# Minibinder design against a Knr4/Smi1-like protein

The target was a Knr4/Smi1-like domain-containing protein from the Rhizobium/Agrobacterium group, possibly a single domain of it. Its site consisted mostly of loops, bordered by helix and strand residues. All structures and outcomes here were predicted by a model, and none was measured.

Target sequence: MLGRLRHGYQLPGASLSEIEACEASISIILPEDYKAFLRISNGFNDEVGQGYLVLWSVAELAKADGYELFEFQVDRFLIGSNGGPTAYGIIGGSYISIPFVFAGAWSDEVRVLGRTFDEFTRAVEAGEGS

Starting binder, 70 residues in three helices: SLDEEIDRIVDRARRVAREARGDADDAEAVLRALASRIDRFERYLAFDGREGREFAQRLRERLERAFAEQ

Modelled complex:
């Protein structure tokens, strides 16, 4: 368990069947390290070092139509936010940030924060994507 | 700050609209895309408090003002 996230998960983790139902609903396979986190904590909402991290529950993921932001691309979706104008998401298995509101192409606005959940949450802890 | 983020978005929007100006419809397309994204932002931040709604309102006002001056 990542100590940097301990304060933000007060709910039980999602079951395997709940995660699989979410994947089916959004037609996406979530990264294994992210699913491991969801098994421990079904979402997150708290400060993380210099940043703030909201990770949506599996139910919220199923309702968040994140691929609209990416023009119907099924390999990219949103997983949460900084509690403000920055979205966090996954593109091709990498964790990214992107403003919720941007003027140009999404590809110009995306910032890669890490390839693993640990790298991603360390980037948020350091204030990246705030 | 929210002010810095709003300034960044407005500046970027004006730049994108200016760079696309071989066509009068391009500024309207930029504004339409931004309006849609602001609406989506408010939807995704349904669990967010007053700051998200204030950001969206201020950004709309700033975009309207910025593009009316062109």
């Amino acid at each position: 368990m990542l100590g940097r996230l301990r304060h933000g998960y007060q709910l039980p983790g999602a079951s395997l069947s709940e995660i699989e139902a979410c994947e089916a609903s959004i037609s996406i396979i979530l990264p294994e390290d992210y699913k491991a986190f969801l098994r421990i904590s079904n979402g997150f909402n708290d400060e993380v070092g210099q940043g703030y991290l909201v990770l949506w529950s599996v139910a919220e993921l199923a309702k968040a139509d994140g691929y609209e932001l990416f023009e119907f691309q099924v390999d990219r979706f949103l997983i949460g936010s900084n509690g403000g104008p920055t979205a966090y998401g996954i593109i091709g298995g990498s964790y990214i940030s992107i403003p919720f509101v941007f003027a140009g192409a999404w590809s110009d606005e995306v910032r890669v924060l890490g390839r693993t959940f640990d790298e991603f949450t360390r980037a948020v802890e350091a204030g990246e994507g705030s | 700050s929210l002010d810095e983020e709003i300034d960044r978005i407005v500046d970027r929007a004006r730049r994108v609209a200016r760079e696309a100006r071989g066509d009068a419809d391009d500024a309207e397309a930029v504004l339409r895309a931004l309006a849609s994204r602001i609406d989506r932002f408010e939807r995704y931040l349904a669990f967010d408090g007053r700051e998200g709604r204030e950001f969206a309102q201020r950004l709309r006002e700033r975009l309207e003002r910025a593009f009316a001056e062109q």

The site included the target's largely nonpolar Pro99–Gly104 stretch, its Gly83–Pro85 loop and its Gly66–Glu68 segment. Each trial mutated the baseline, the best binder so far, and was compared with it.

Trial 1. The binder received tryptophan in place of Ile9, which had packed against target Val101, and leucine in place of Asp48, which had grazed target Gly83. The predicted effect was strongly negative. The model could not place this variant reliably. The bulky indole may have crowded Val101, though neither mutation was tested alone.

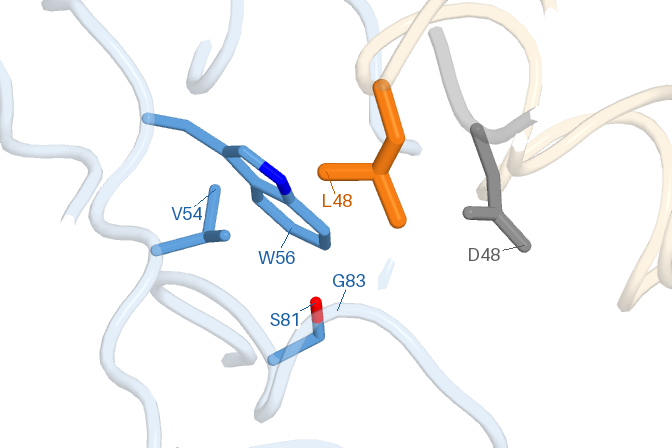
Leucine in place of Asp48 near target Trp56, Ser81 and Gly83, with the old side chain gray, the new one orange and target residues blue. Each close-up shows one of several predicted models, with close polar atoms joined by dashes; a bond that most other predictions lack is treated as absent in the text.

Trial 2. Glutamine went in place of Phe41, a helix 2 residue that had rested on target Gly84, Pro85, Phe100 and Val101. The binder became less likely to bind, by the model, and had no dependable pose. A polar amide was probably a poor substitute for a ring bridging two nonpolar loops.

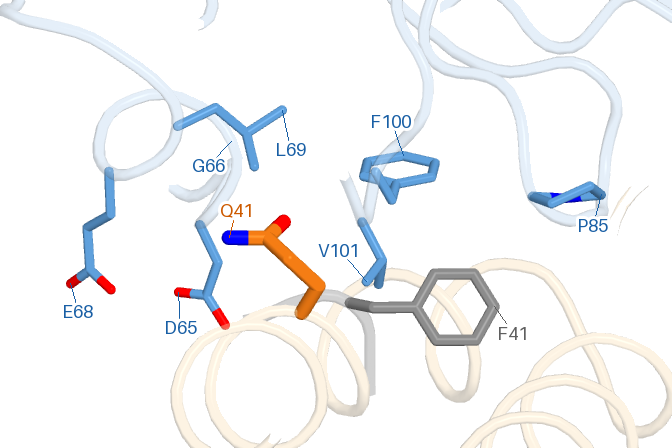
Glutamine in place of Phe41, with target Pro85, Phe100 and Val101.

Trial 3. Glycine in place of Leu45, a loop residue that had brushed target Gly84, came with proline in place of Gly49, which had no stable target contact in helix 3. The modelled interface improved, and both were kept. Neither new residue held a target contact, but binder Leu2 now reached target Pro85. Binder Arg40 left target Leu69, and binder Tyr44 left target Trp56 and Asp65. A flexible glycine and a rigid proline may have reshaped the turn between the helices.

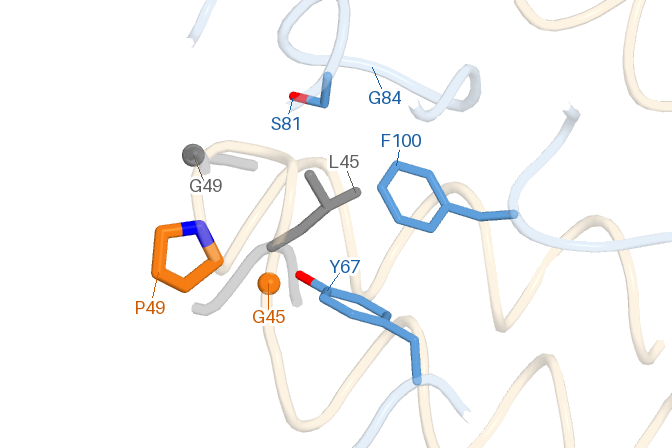
Glycine in place of Leu45 and proline in place of Gly49, with target Tyr67, Gly84 and Phe100.

Trial 4. Helix 2 took isoleucine in place of Leu34 and serine in place of Arg37. The leucine had lain against target Phe102 and Ala103, while the arginine had packed on Phe102 and hydrogen-bonded to its backbone. A large predicted loss followed, with no trustworthy pose. Serine was probably too short to reach that backbone, although the isoleucine may have contributed.

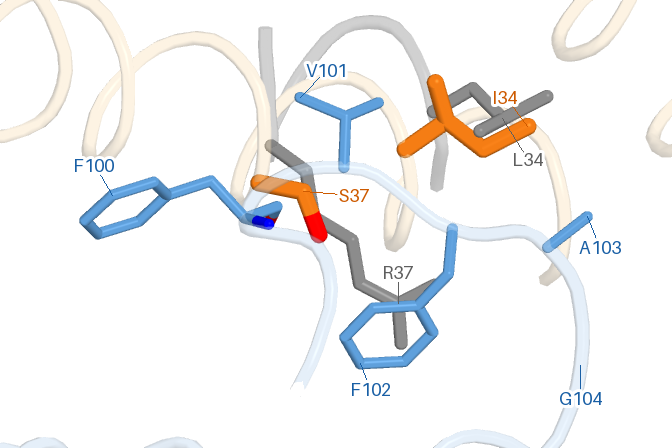
Serine in place of Arg37 and isoleucine in place of Leu34, with target Val101, Phe102 and Ala103.

Trial 5. Valine in place of Ile9, which had touched target Val101, was paired with glutamate in place of Ala33, which had no consistent target partner. The predicted effect was positive, and both entered the baseline. Val9 kept the Val101 contact, Glu33 hydrogen-bonded to the backbone of target Gly104, and binder Arg40 gained a bond to the backbone of target Tyr67. Either the smaller side chain or the added bonds could have helped.

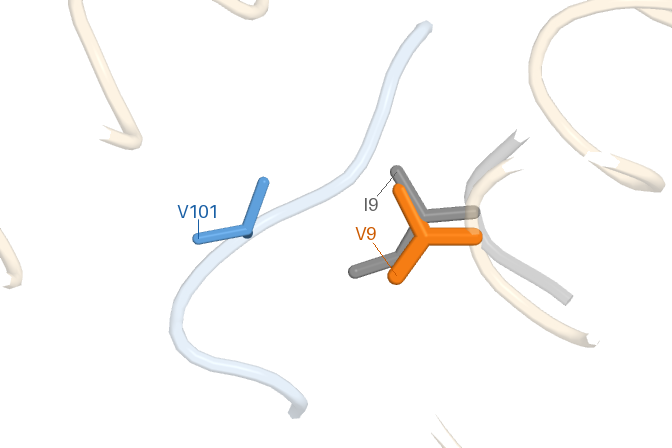
Valine in place of Ile9, beside target Val101.

Trial 6. Lysine was put in place of Ala46, a loop residue in light contact with target Tyr67. The modelled interface was essentially unchanged in quality, so the baseline stood. Lys46 packed against target Trp56 and Glu60 and formed a salt bridge with the latter, while binder Arg8 bonded to the backbone of target Ser130. Such polar contacts may barely have repaid the cost of shedding water.

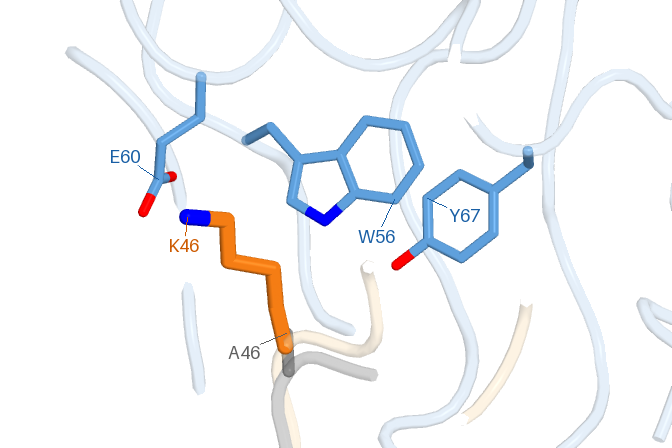
Lysine in place of Ala46, with target Trp56, Glu60 and Tyr67.

Trial 7. The mutations were glutamate in place of Phe41 and tryptophan in place of Tyr44. Phe41 had spanned target Gly84, Pro85, Phe100 and Val101; Tyr44 had lain on target Gly66 and Tyr67, with a backbone hydrogen bond to Tyr67. The modelled interface deteriorated sharply and no reliable pose emerged. As in trial 2, a polar group at position 41 probably suited the nonpolar patch badly. The tryptophan's share was unclear.

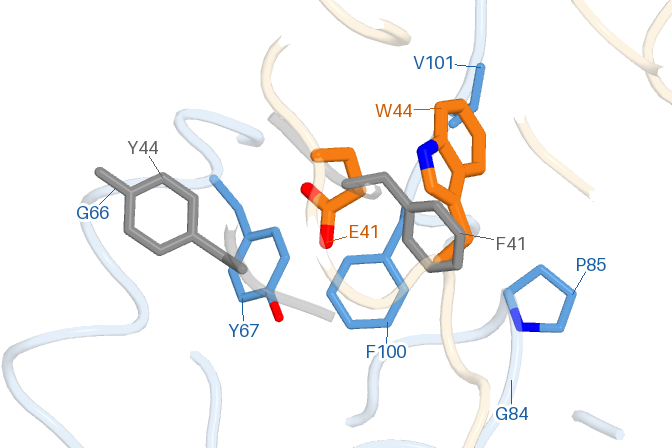
Tryptophan in place of Tyr44 and glutamate in place of Phe41, laid onto the earlier pose, with target Gly66, Tyr67, Pro85 and Phe100.

Trial 8. Helix 1 received isoleucine in place of Ala13, which had only skimmed target Ala103. By the model, this binder was far less likely to bind, and its placement was uncertain. Branching next to the backbone may have disturbed the helix or its packing.

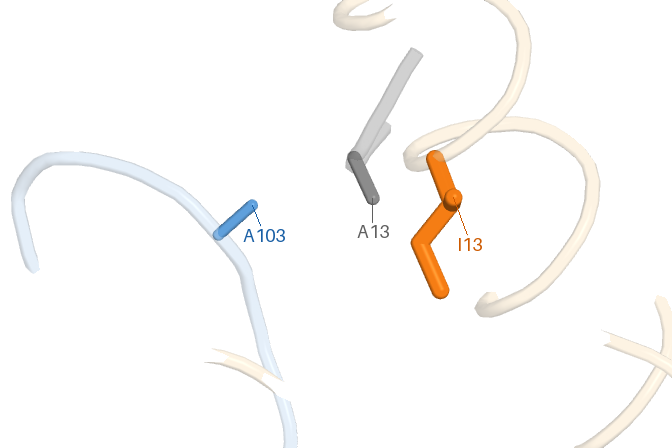
Isoleucine in place of Ala13, near target Ala103.

Trial 9. Arginine in place of Leu34 accompanied tyrosine in place of Arg37. Leu34 had contacted target Phe102 and Ala103; Arg37 had packed against target Val101 and Phe102 and bonded to the backbones of target Glu68 and Phe102. The result was a large predicted loss, without a credible pose. Tyrosine presumably could not reproduce arginine's bonds, and the charge at position 34 would have faced nonpolar residues.

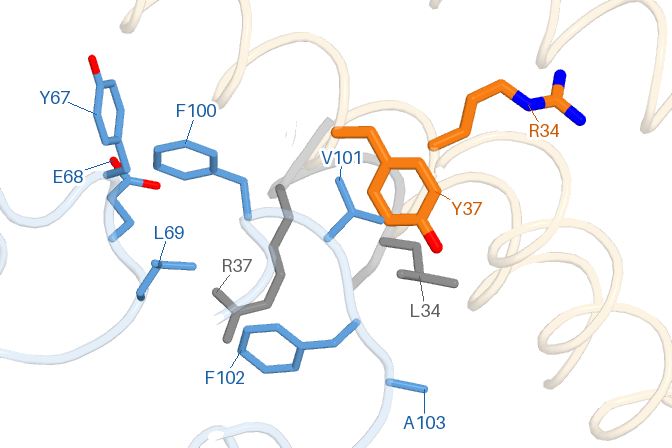
Tyrosine in place of Arg37 and arginine in place of Leu34, with target Glu68, Val101, Phe102 and Ala103.

Trial 10. Leucine went in place of Tyr44, the partner of target Gly66 and Tyr67, and glutamate in place of Phe55, which had rested on target Pro85. The predicted effect was strongly negative, and the model settled on no pose. Both aromatic contacts were removed together, so either could have mattered.

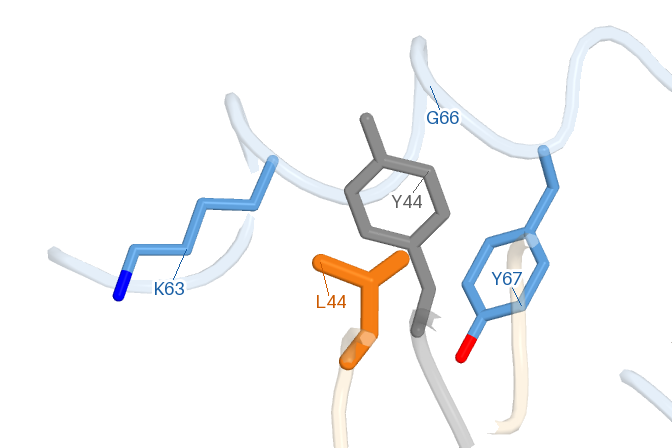
Leucine in place of Tyr44, laid onto the earlier pose, with target Lys63, Gly66 and Tyr67.

Trial 11. Helix 3 took isoleucine in place of Leu59, which had packed against target Val101. The modelled interface deteriorated. Ile59 only grazed Val101, and binder Glu33, Leu34 and Arg37 lost contacts with target Gly104, Ala103 and Val101 respectively, although Arg37 gained a bond to the Gly104 backbone. Isoleucine's earlier branch point probably fitted this cluster less well.

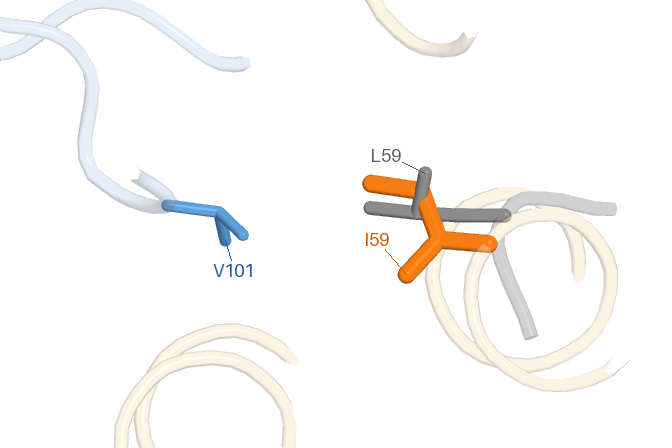
Isoleucine in place of Leu59, beside target Val101.

Trial 12. Proline in place of Ala27, which had no lasting target contact, came with valine in place of Leu34, which had touched target Phe102 and Ala103. This gave a predicted gain, and both were carried forward. Pro27 stayed off the target, Val34 retained only Ala103, and binder Arg12 formed a salt bridge with target Asp108. Proline may have steadied the start of helix 2, or valine may have eased crowding.

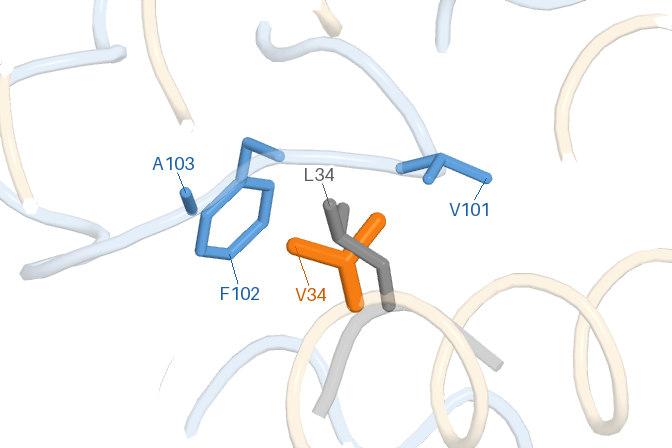
Valine in place of Leu34, with target Val101, Phe102 and Ala103.

Trial 13. Threonine was put in place of Val16, a helix 1 residue lying against target Ala103. The binder was less likely to bind, by the model. Thr16 kept the contact, so the likely cost was a hydroxyl where a methyl had met a nonpolar surface.

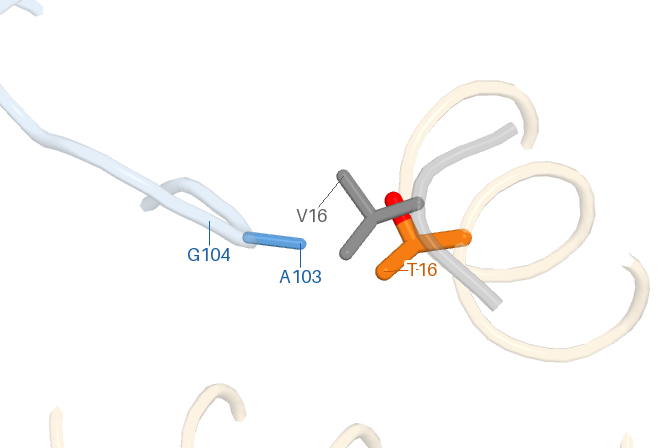
Threonine in place of Val16, with target Ala103 and Gly104.

Trial 14. The binder received tyrosine in place of Glu5, which had packed on target Pro85, and glutamate in place of Arg37, which had covered target Val101 and Phe102 and bonded to the Phe102 and Gly104 backbones. The modelled interface deteriorated severely, leaving no dependable pose. A carboxylate cannot donate hydrogen bonds as arginine does, a plausible cause, though the tyrosine was not tested separately.

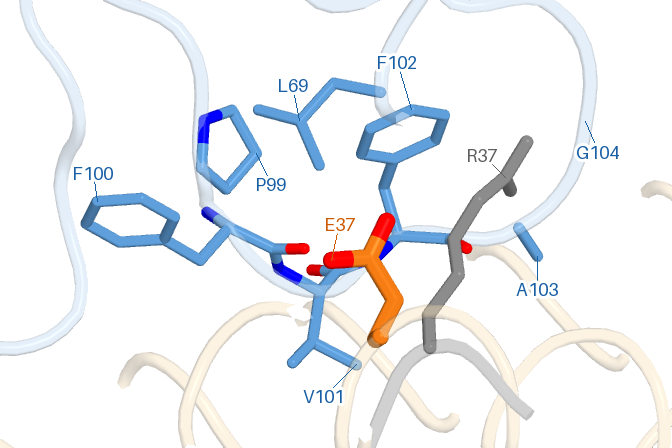
Glutamate in place of Arg37, laid onto the earlier pose, with target Val101, Phe102 and Gly104.

Trial 15. Phenylalanine went in place of Ala13, still in slight contact with target Ala103. The predicted effect was positive, and the mutation joined the baseline. Phe13 also just brushed Ala103, so target contacts did not explain the gain. Size alone could not account for trial 8 either; side-chain shape, or room left by the intervening valine at position 34, may have made the difference.

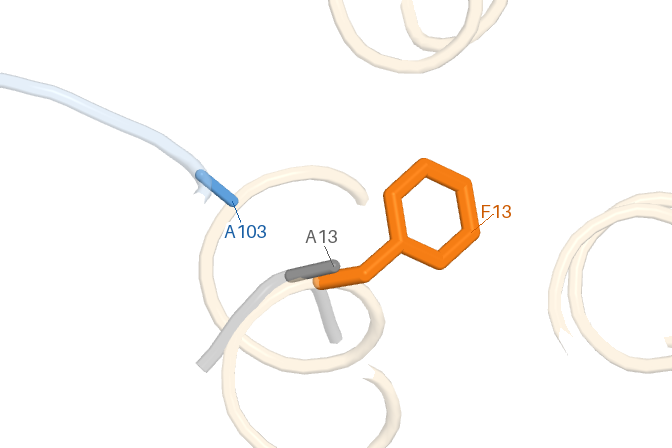
Phenylalanine in place of Ala13, near target Ala103.

Trial 16. Glutamine in place of Tyr44, which had packed on target Gly66 and Tyr67 and bonded to the latter, was combined with serine in place of Ala46, which had grazed target Gly83. The model rated the variant much less likely to bind and could not position it reliably. Losing tyrosine's particular fit was the likelier cause, since position 46 had tolerated lysine.

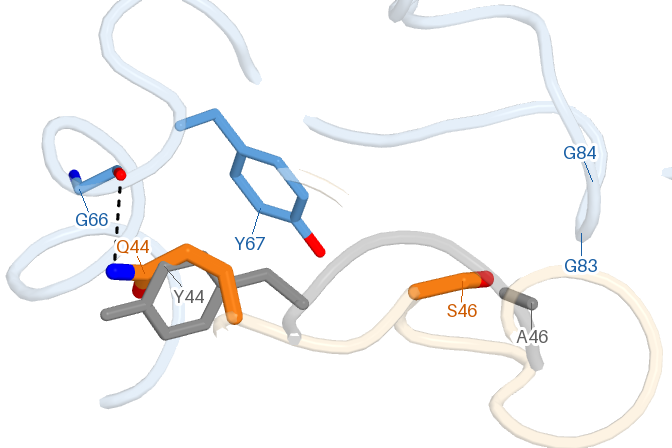
Glutamine in place of Tyr44 and serine in place of Ala46, with target Gly66, Tyr67 and Gly83.

Trial 17. Arginine in place of Ile38, a packing partner of target Val101, came with methionine in place of Phe55, which had lightly touched target Pro85 and Val101. The predicted loss was large, with no convincing pose. Burying a charge against Val101 was probably costly, though the methionine may have added to it.

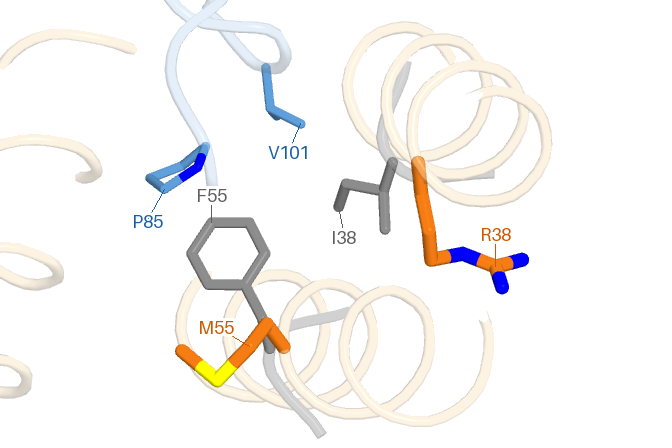
Methionine in place of Phe55 and arginine in place of Ile38, laid onto the earlier pose, with target Pro85 and Val101.

The best design was that of trial 15, which also carried the mutations of trials 3, 5 and 12. By the model, it was far more likely to bind than the starting binder, and its interface was confidently predicted.

Final binder: SLDEEIDRVVDRFRRVAREARGDADDPEAVLREVASRIDRFERYGAFDPREGREFAQRLRERLERAFAEQ

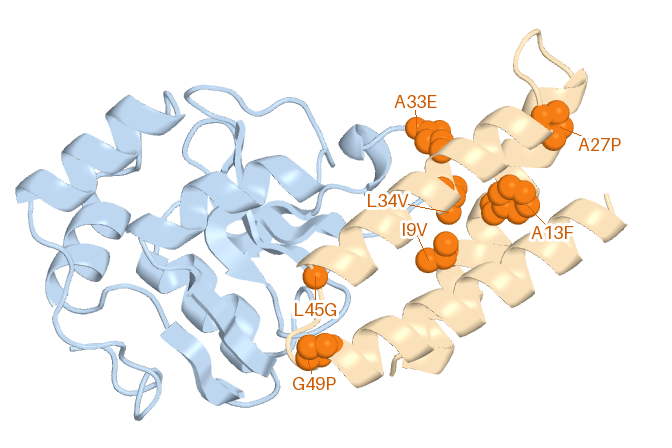
The whole final complex, with the target pale blue, the binder pale orange and side chains that differ from the start as orange spheres.

For this target, the predictions favored a closely fitted nonpolar surface. Binder Phe41 bridged target Pro85 and Phe100, binder Val9, Ile38 and Leu59 surrounded target Val101, and binder Val16 and Val34 covered target Ala103. Around this core, they favored arginine at position 37 to bond to the backbone of target Phe102 and Gly104, and tyrosine at position 44 against target Gly66 and Tyr67. Every variant lacking either fared far worse, though each also carried a second mutation. Binder Arg12 and Arg40 supplied salt bridges to target Glu109 and Glu68.

The predictions also favored phenylalanine at position 13 and, within paired mutations, glutamate at 33, glycine at 45 and proline at 27 and 49, none with a firm target contact in the final model. They argued against polar side chains at positions 16 and 41, isoleucine at 13 and 59 and, less certainly, charges at 34, 38 and 55 or tryptophan at 9. An extra salt bridge from position 46 brought no predicted gain.